# Nanobody design against a ribonuclease P protein component

The target was the ribonuclease P protein component from Chitinophagales bacterium.

Target sequence: MLKTNNQMEASDLHRSTFSKAERLSSKKIIASLFEAGQSFLIAPLRVIHQRTVSNSTCPVQVAITVSKKKFPKAVDRNRIKRLIREAYRINKHELYKHLTGNNISIAVIIIYTSHSITTFNAMENKIKLVLMRLMQEYDVVA

Starting nanobody, numbered sequentially: EVQLVESGGGLVQAGGSLRLSCVASGISVETSMIAWYRQPPGNERDWVATISRRYTDYADSVKGRFTVSRDNAKNTLYLQMNSLEPEDTATYYCWDVNRQIWGQGTLVTVSS

The two are predicted to dock like this:
Amino acid sequence: MLKTNNQMEASDLHRSTFSKAERLSSKKIIASLFEAGQSFLIAPLRVIHQRTVSNSTCPVQVAITVSKKKFPKAVDRNRIKRLIREAYRINKHELYKHLTGNNISIAVIIIYTSHSITTFNAMENKIKLVLMRLMQEYDVVA
Amino acid sequence: EVQLVESGGGLVQAGGSLRLSCVASGISVETSMIAWYRQPPGNERDWVATISRRYTDYADSVKGRFTVSRDNAKNTLYLQMNSLEPEDTATYYCWDVNRQIWGQGTLVTVSS
Repeated sequence: MLKTNNQMEASDLHRSTFSKAERLSSKKIIASLFEAGQSFLIAPLRVIHQRTVSNSTCPVQVAITVSKKKFPKAVDRNRIKRLIREAYRINKHELYKHLTGNNISIAVIIIYTSHSITTFNAMENKIKLVLMRLMQEYDVVA
Repeated sequence: EVQLVESGGGLVQAGGSLRLSCVASGISVETSMIAWYRQPPGNERDWVATISRRYTDYADSVKGRFTVSRDNAKNTLYLQMNSLEPEDTATYYCWDVNRQIWGQGTLVTVSS
């Protein structure tokens, strides 16, 4: 039995995973974001975003960066990245529904700008604000 | 000049209700992204709820008990707080998310 047809239900839009298709890895798109993307700050998160011409089943490609200057130890950077990914993973579905409903695809870079590691609850609350702000930025109703 | 002015705080018994107001000037509450925060005594400000043009969201700790709404004619946001608990004791602020402008705050004290 082919999983793809039976697994393409509404559950795919509500999945609490962080798949390869959701990860922004294109060097060209990342360079374009830093050069020409729009930016906002919801401390401790700086967000750079831009509309893209792709794509398939995932309306958002997201990259997460943590400063080596502020966090020299890789274990600390990886912990911060895991907090951001987890908060994003469990809260992303309203953004995906919004973008898909408007036929919009975007690329996003989330930059952690604090010198200290925050709790998961604090991170989740900031990610929810980021996601709501992105829905507002890509609202087709004037 | 953008200003946000909170009011409606006070002393209330546990299980009670209060409605806070956030009157805006210099911006439109209809189109702005505005959040409610609270600062418990001796603690940092915690997110409570956000309202935007299309969406509303709540912190898990207040979901089902608190409701954000707006009156566009009065350019005012409301935070309806029901089933209040002593841990809801805090100074409550509204915050223009995009402009990063805070109101002065209004104190809510929930007694047991």

Nothing was tested in the lab; all structures and binding effects are model predictions.

Candidate 1. The binder's Tyr55 was changed to Leu and Tyr58 to Gln, both in CDR2. Tyr55 had hydrogen-bonded to target His98 and packed against Met132 and Met135; Tyr58 had grazed Lys128. The predicted outcome was a large loss, with no reliable placement on the target. Leucine, shorter and nonpolar, could not have supplied that hydrogen bond.

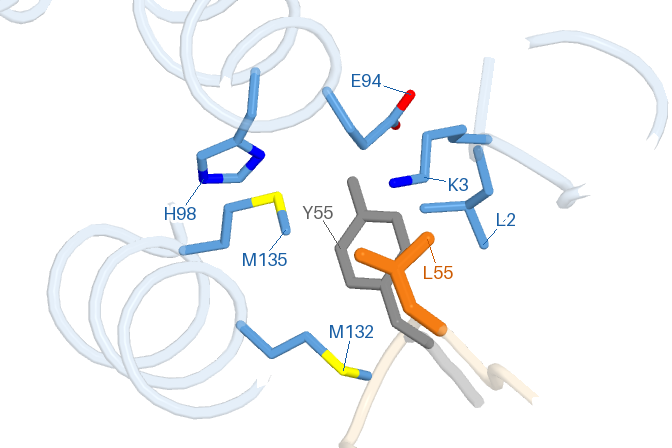
Tyr55 to Leu near target His98, Met132 and Met135, with the old side chain gray, the new one orange and target residues blue. Dashes in these pictures mark polar contacts in a single prediction; the text counts only contacts that most of the models share.

Candidate 2. Ser52 went to Gly and Tyr55 to Ala in CDR2, removing side chains that both rested on target Met132. Introducing these changes sharply lowered predicted binding. The complex was left uncertain, perhaps because too little remained to cover the methionine.

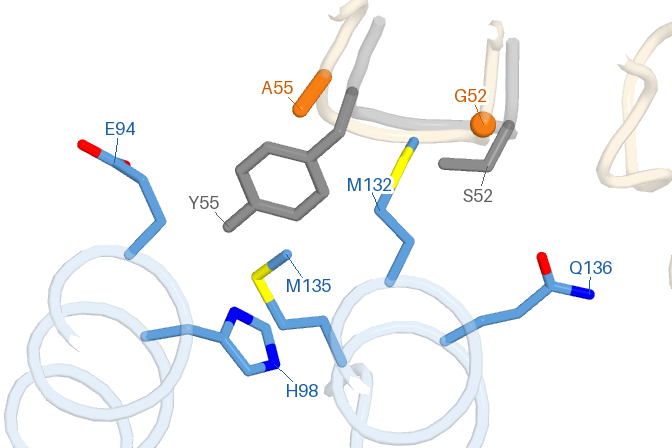
Tyr55 to Ala and Ser52 to Gly near target His98, Met132 and Met135.

Candidate 3. Thr50, against target Leu129 and Met132, became Val, and CDR3's Asn98, hydrogen-bonded to target Arg133, became Phe. The binder was now predicted to bind more readily, and this became the working design. Val50 offered the same hydrophobic patch a fully nonpolar group, Phe98 spread across Arg133, Gln136 and Glu137, and the binder's Arg53 gained a backbone hydrogen bond to Gln136. Either change could have helped.

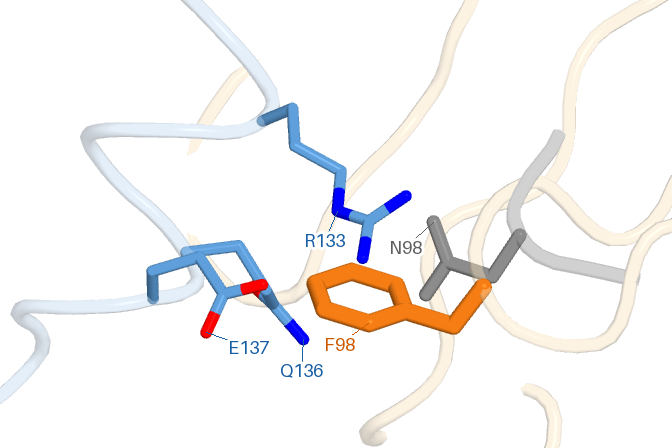
Asn98 to Phe near target Arg133, Gln136 and Glu137.

Candidate 4. Arg54 went to Ser and Phe98 to Lys. The CDR2 arginine had formed a salt bridge with target Asp139, and the ring had covered Arg133. In a word, the prediction was worse, and by far. No dependable complex emerged; losing the bridge and putting a positive charge beside Arg133 were both plausible causes.

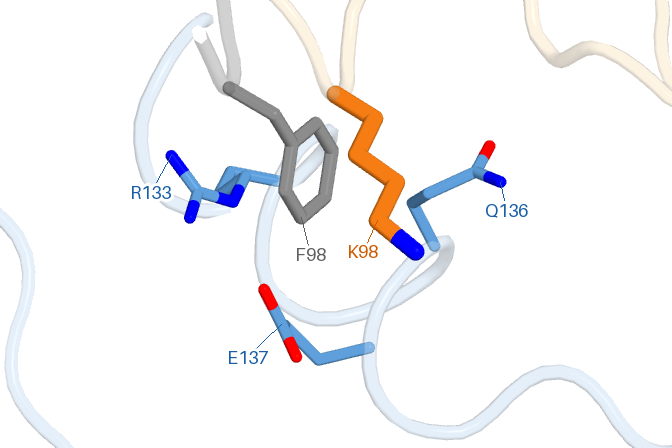
Phe98 to Lys near target Arg133, Gln136 and Glu137.

Candidate 5. Tyr55, the partner of target His98, became Trp, and the binder's Phe98, on Arg133, returned to Asn. With these introduced, the modelled complex was about as tight, and the working design stood. Trp55 lost the hydrogen bond but still packed against His98 and both methionines, and reached Asp139. Asn98 bonded to Arg133 again. The changes may have offset each other.

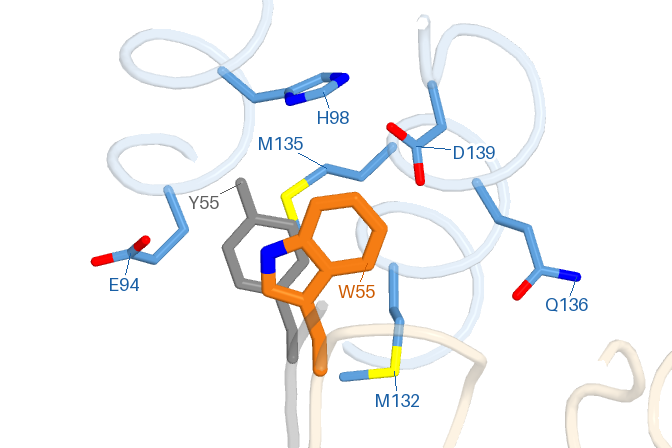
Tyr55 to Trp near target His98, Met132, Met135 and Asp139.

Candidate 6. Ser32 went to His and Met33 to Leu in CDR1, and Arg54 to Trp. They had respectively brushed target Gln136, packed against Met132 and Arg133, and paired with Asp139. This variant was predicted to bind far worse. Leu33 kept its packing and Trp54 lay broadly on the target, but the salt bridge from position 54 disappeared, as did the hydrogen bonds from binder Arg53 and Tyr55. New contacts, including a bridge from Asp57 to target Lys128, apparently did not compensate.

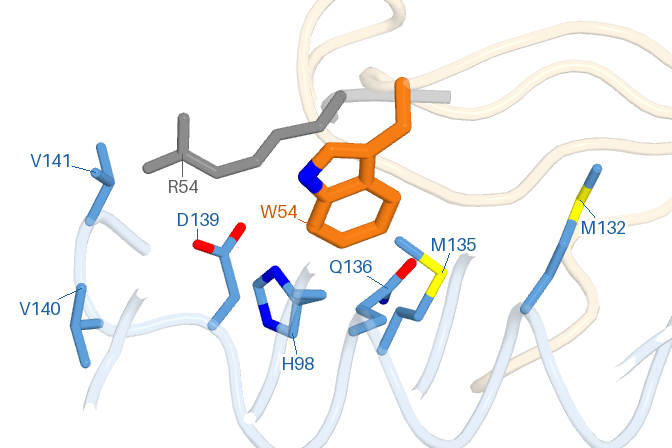
Arg54 to Trp near target His98, Met135, Gln136 and Asp139.

Candidate 7. CDR1's Thr31, whose backbone bonded to target Gln136, became His, and Val50, on Leu129 and Met132, became Ile. The computed outcome was a large loss. Both positions kept their contacts, and only binder Phe98's packing on Glu137 was lost, which hardly explained the drop.

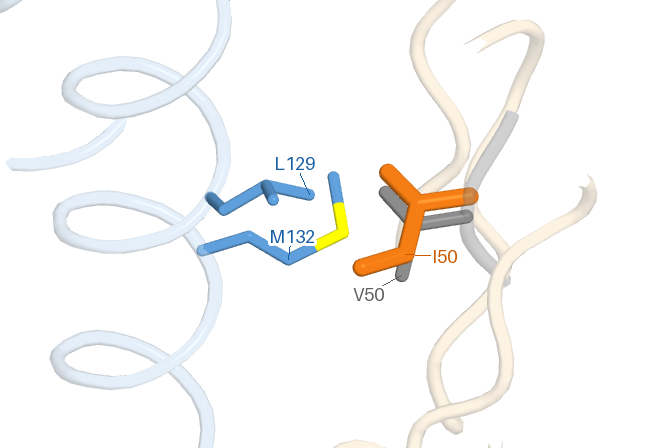
Val50 to Ile near target Leu129 and Met132.

Candidate 8. In CDR2, Ser52 went to His, Arg54 to Asn and Asp57 to Tyr. Ser52 had sat on target Met132, Arg54 had paired with Asp139, and Asp57 had skimmed Lys128 and Met132. Introducing these greatly lowered expected binding, and no convincing arrangement was found. The rings may have crowded Met132, while asparagine could not form a salt bridge.

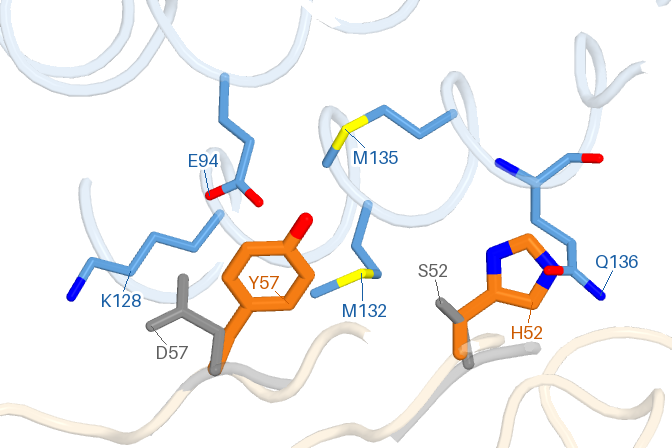
Asp57 to Tyr and Ser52 to His, laid onto the earlier design's pose, near target Lys128 and Met132.

Candidate 9. Tyr55, bonded to target His98, became His, and the binder's Phe98, spanning Arg133, Gln136 and Glu137, became Asn. The binder was now predicted to bind less readily. His55 touched the methionines but no longer the target histidine. Candidate 5 differed only in having Trp55, suggesting that reach mattered here.

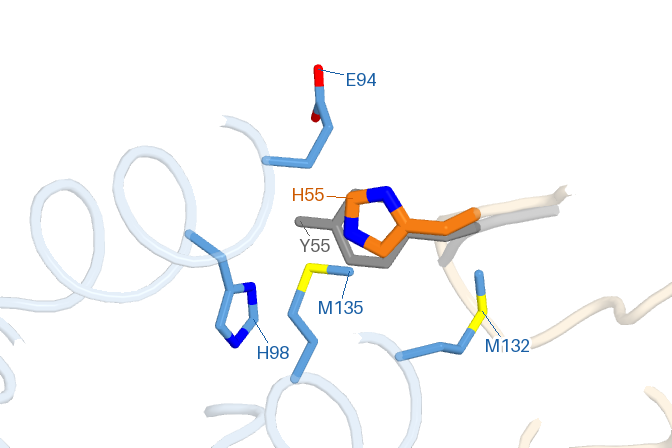
Tyr55 to His near target His98, Met132 and Met135.

Candidate 10. Arg53 went to Met and Asp57 to Gln. Arg53 had made a salt bridge to target Asp139 and a backbone bond to Gln136; Asp57 had lain lightly by Lys128 and Met132. Summed up, the prediction was much worse. Met53 kept the backbone bond and Gln57 packed on Met132, but the bridge vanished, along with some packing by binder Ser52 and Phe98. The missing positive charge was a likely contributor.

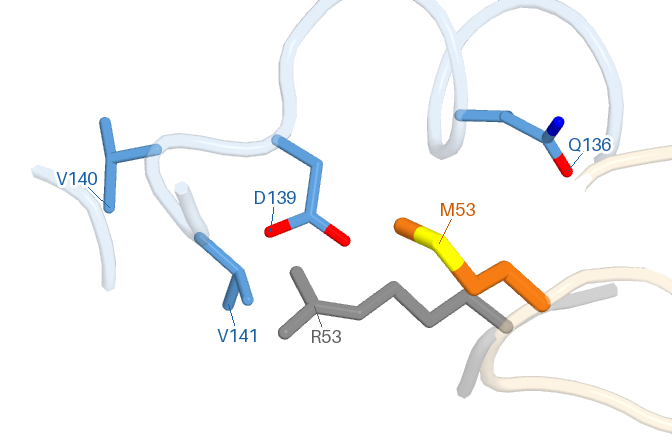
Arg53 to Met near target Gln136, Asp139 and Val141.

Candidate 11. Ser32 became Thr, Tyr55 became Arg and Tyr58 became His. Tyr55 had engaged target His98 and the methionines, while the others had only brushed Gln136 and Lys128. With these introduced, the modelled complex was essentially no different, and they were not kept. Thr32 added a backbone bond to Gln136. Arg55 reproduced tyrosine's contacts, hydrogen bond included, so a long chain with a polar tip seemed able to replace the ring.

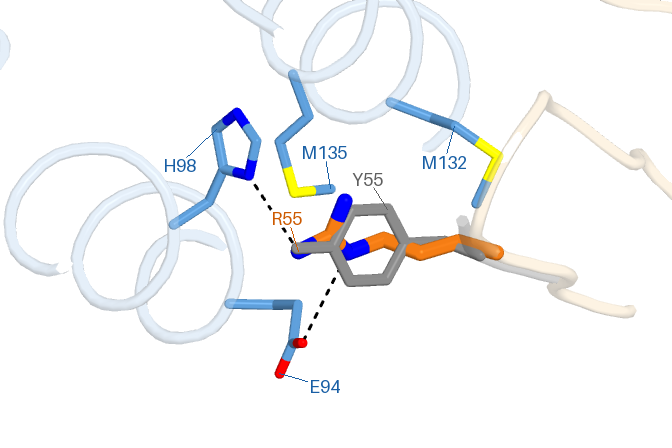
Tyr55 to Arg near target His98, Met132 and Met135.

Candidate 12. Ser32 went to Ala, Ser52 to Thr and Ala59 to Glu. Ser52 had packed against target Met132; the others had grazed Gln136 and Asn125. This variant was predicted to bind better and became the working design. The changed positions kept their contacts, while binder Arg53 settled against Gln136 and Asp57 against Met132. CDR2 may have seated more closely, though no single change could be credited.

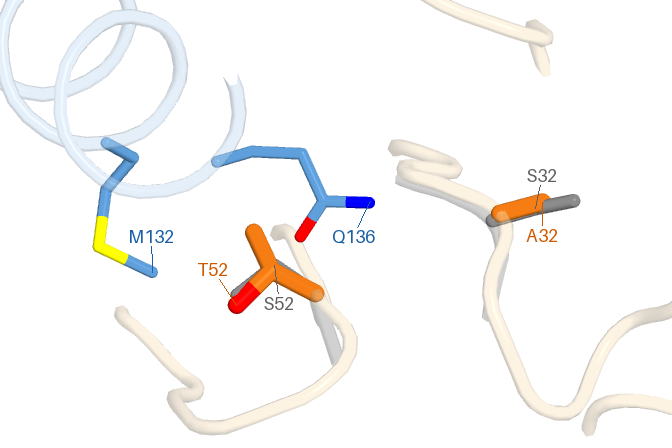
Ser52 to Thr and Ser32 to Ala near target Met132 and Gln136.

Candidate 13. CDR1's Glu30, which had no lasting target contact, became Arg, and Thr52, on target Met132, became Asn. The predicted outcome was an improvement, and both changes were carried forward. Asn52 hydrogen-bonded to the Met132 backbone and also packed against Gln136. That offered a likely explanation, although Arg30, still without a steady partner, might have contributed through charge.

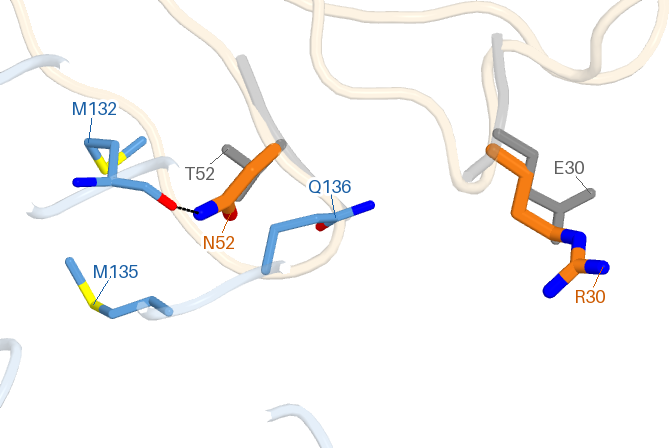
Thr52 to Asn and Glu30 to Arg near target Met132, Met135 and Gln136.

Candidate 14. Arg53 went to Gln and Asp57 to Gly. Arg53 had paired with target Asp139 and packed against Gln136 and Val141; Asp57 had rested on Lys128 and Met132. Introducing these lowered predicted binding steeply. Gln53 retained only the backbone bond to Gln136, and Gly57 scarcely reached Met132. As in candidate 10, both positions had changed, so the lost salt bridge could not be blamed alone.

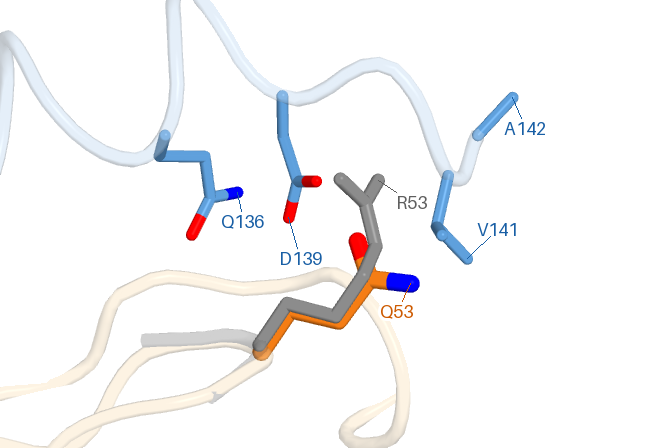
Arg53 to Gln near target Gln136, Asp139 and Val141.

Candidate 15. Tyr55, bonded to target His98, became Phe, and Tyr58, whose backbone now bonded to Lys128, became Lys. The binder was expected to bind less readily. Lys58 kept the backbone bond, while Phe55 held the methionines but lost His98. The missing hydroxyl probably mattered, though an added positive charge near Lys128 could also have hurt.

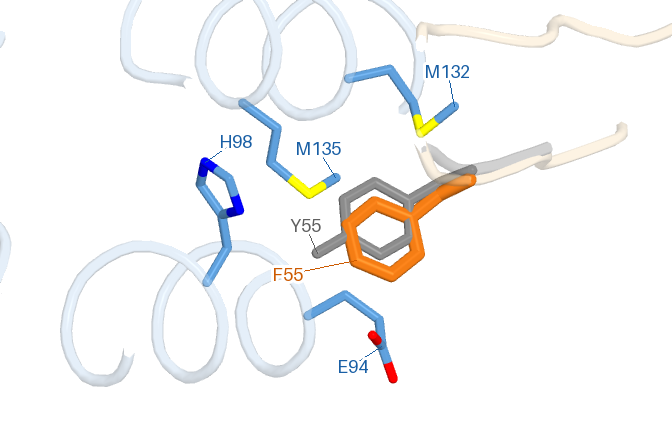
Tyr55 to Phe near target His98, Met132 and Met135.

Candidate 16. Val50 returned to Thr, Phe98 returned to Asn, and CDR3's Gln100 became His. They had respectively touched target Leu129 and Met132, covered Arg133, Gln136 and Glu137, and grazed Leu41. In short, the prediction was far worse. His100 bonded to the Leu41 backbone and Asn98 to Arg133, but binder Thr31, Met33 and Arg53 all lost contacts with Gln136. That loosening may have outweighed the new bonds.

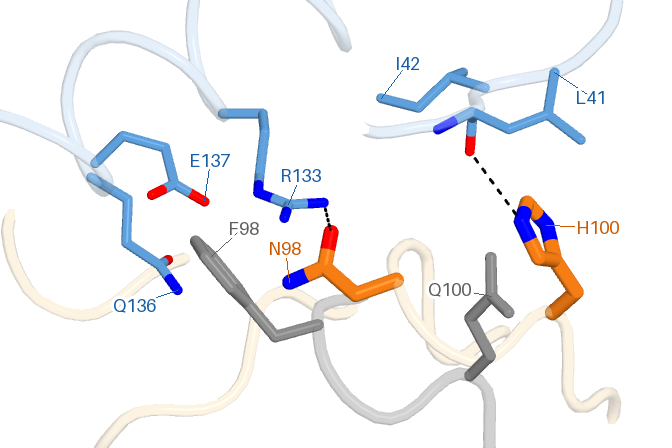
Phe98 to Asn and Gln100 to His near target Leu41, Arg133, Gln136 and Glu137.

Candidate 17. The binder's Tyr55 went to Asn, Val97 to Tyr and Phe98 to His. Tyr55 had engaged target His98 and the methionines, Val97 had brushed Arg133, and Phe98 had packed against it. With these introduced, the modelled complex was much weaker and its geometry unresolved. Asn55 was probably too short, though the CDR3 changes could have shared the blame.

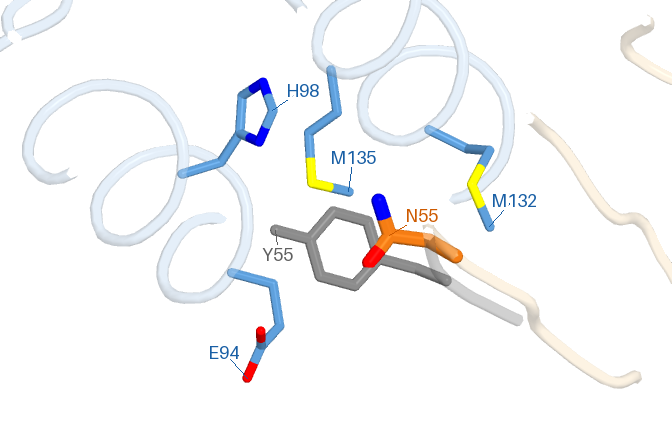
Tyr55 to Asn near target His98, Met132 and Met135.

The best design was candidate 13, carrying Arg30, Ala32, Val50, Asn52, Glu59 and Phe98. It was predicted to bind far better than the start, with a confidently modelled interface.

Final sequence: EVQLVESGGGLVQAGGSLRLSCVASGISVRTAMIAWYRQPPGNERDWVAVINRRYTDYEDSVKGRFTVSRDNAKNTLYLQMNSLEPEDTATYYCWDVFRQIWGQGTLVTVSS

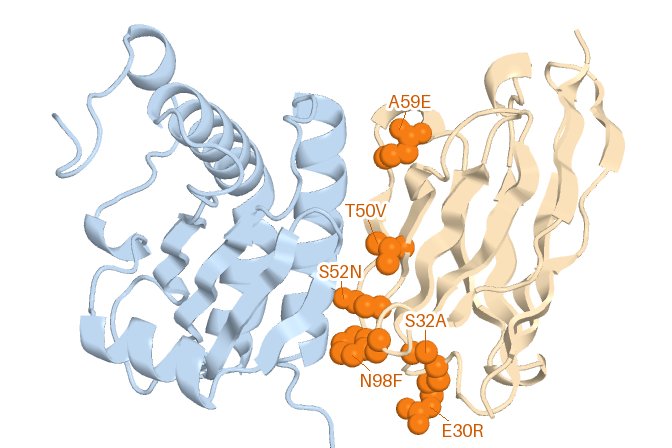
The final complex, with the target pale blue, the binder pale orange and side chains differing from the start as orange spheres.

The predictions favored enclosing target Met132 and its helical neighbors with binder Met33, Trp47, Val50, Asn52, Tyr55 and Asp57. Position 52 suited a compact polar side chain able to bond to the target backbone, and position 55 a long one reaching target His98, as Tyr, Trp and Arg did. Phe98 gave broad cover over target Arg133, Gln136 and Glu137, although Asn was tolerated alongside Trp55. Backbone bonds from binder Thr31 and Arg53 held Gln136. At the edges, the favored design paired binder Arg53 and Arg54 with target Asp139, and binder Asp60 with Lys128.

Although no change was tested alone, the predictions favored avoiding the loss of either arginine, side chains at 55 that fall short of target His98, and added bulk that might crowd Met132.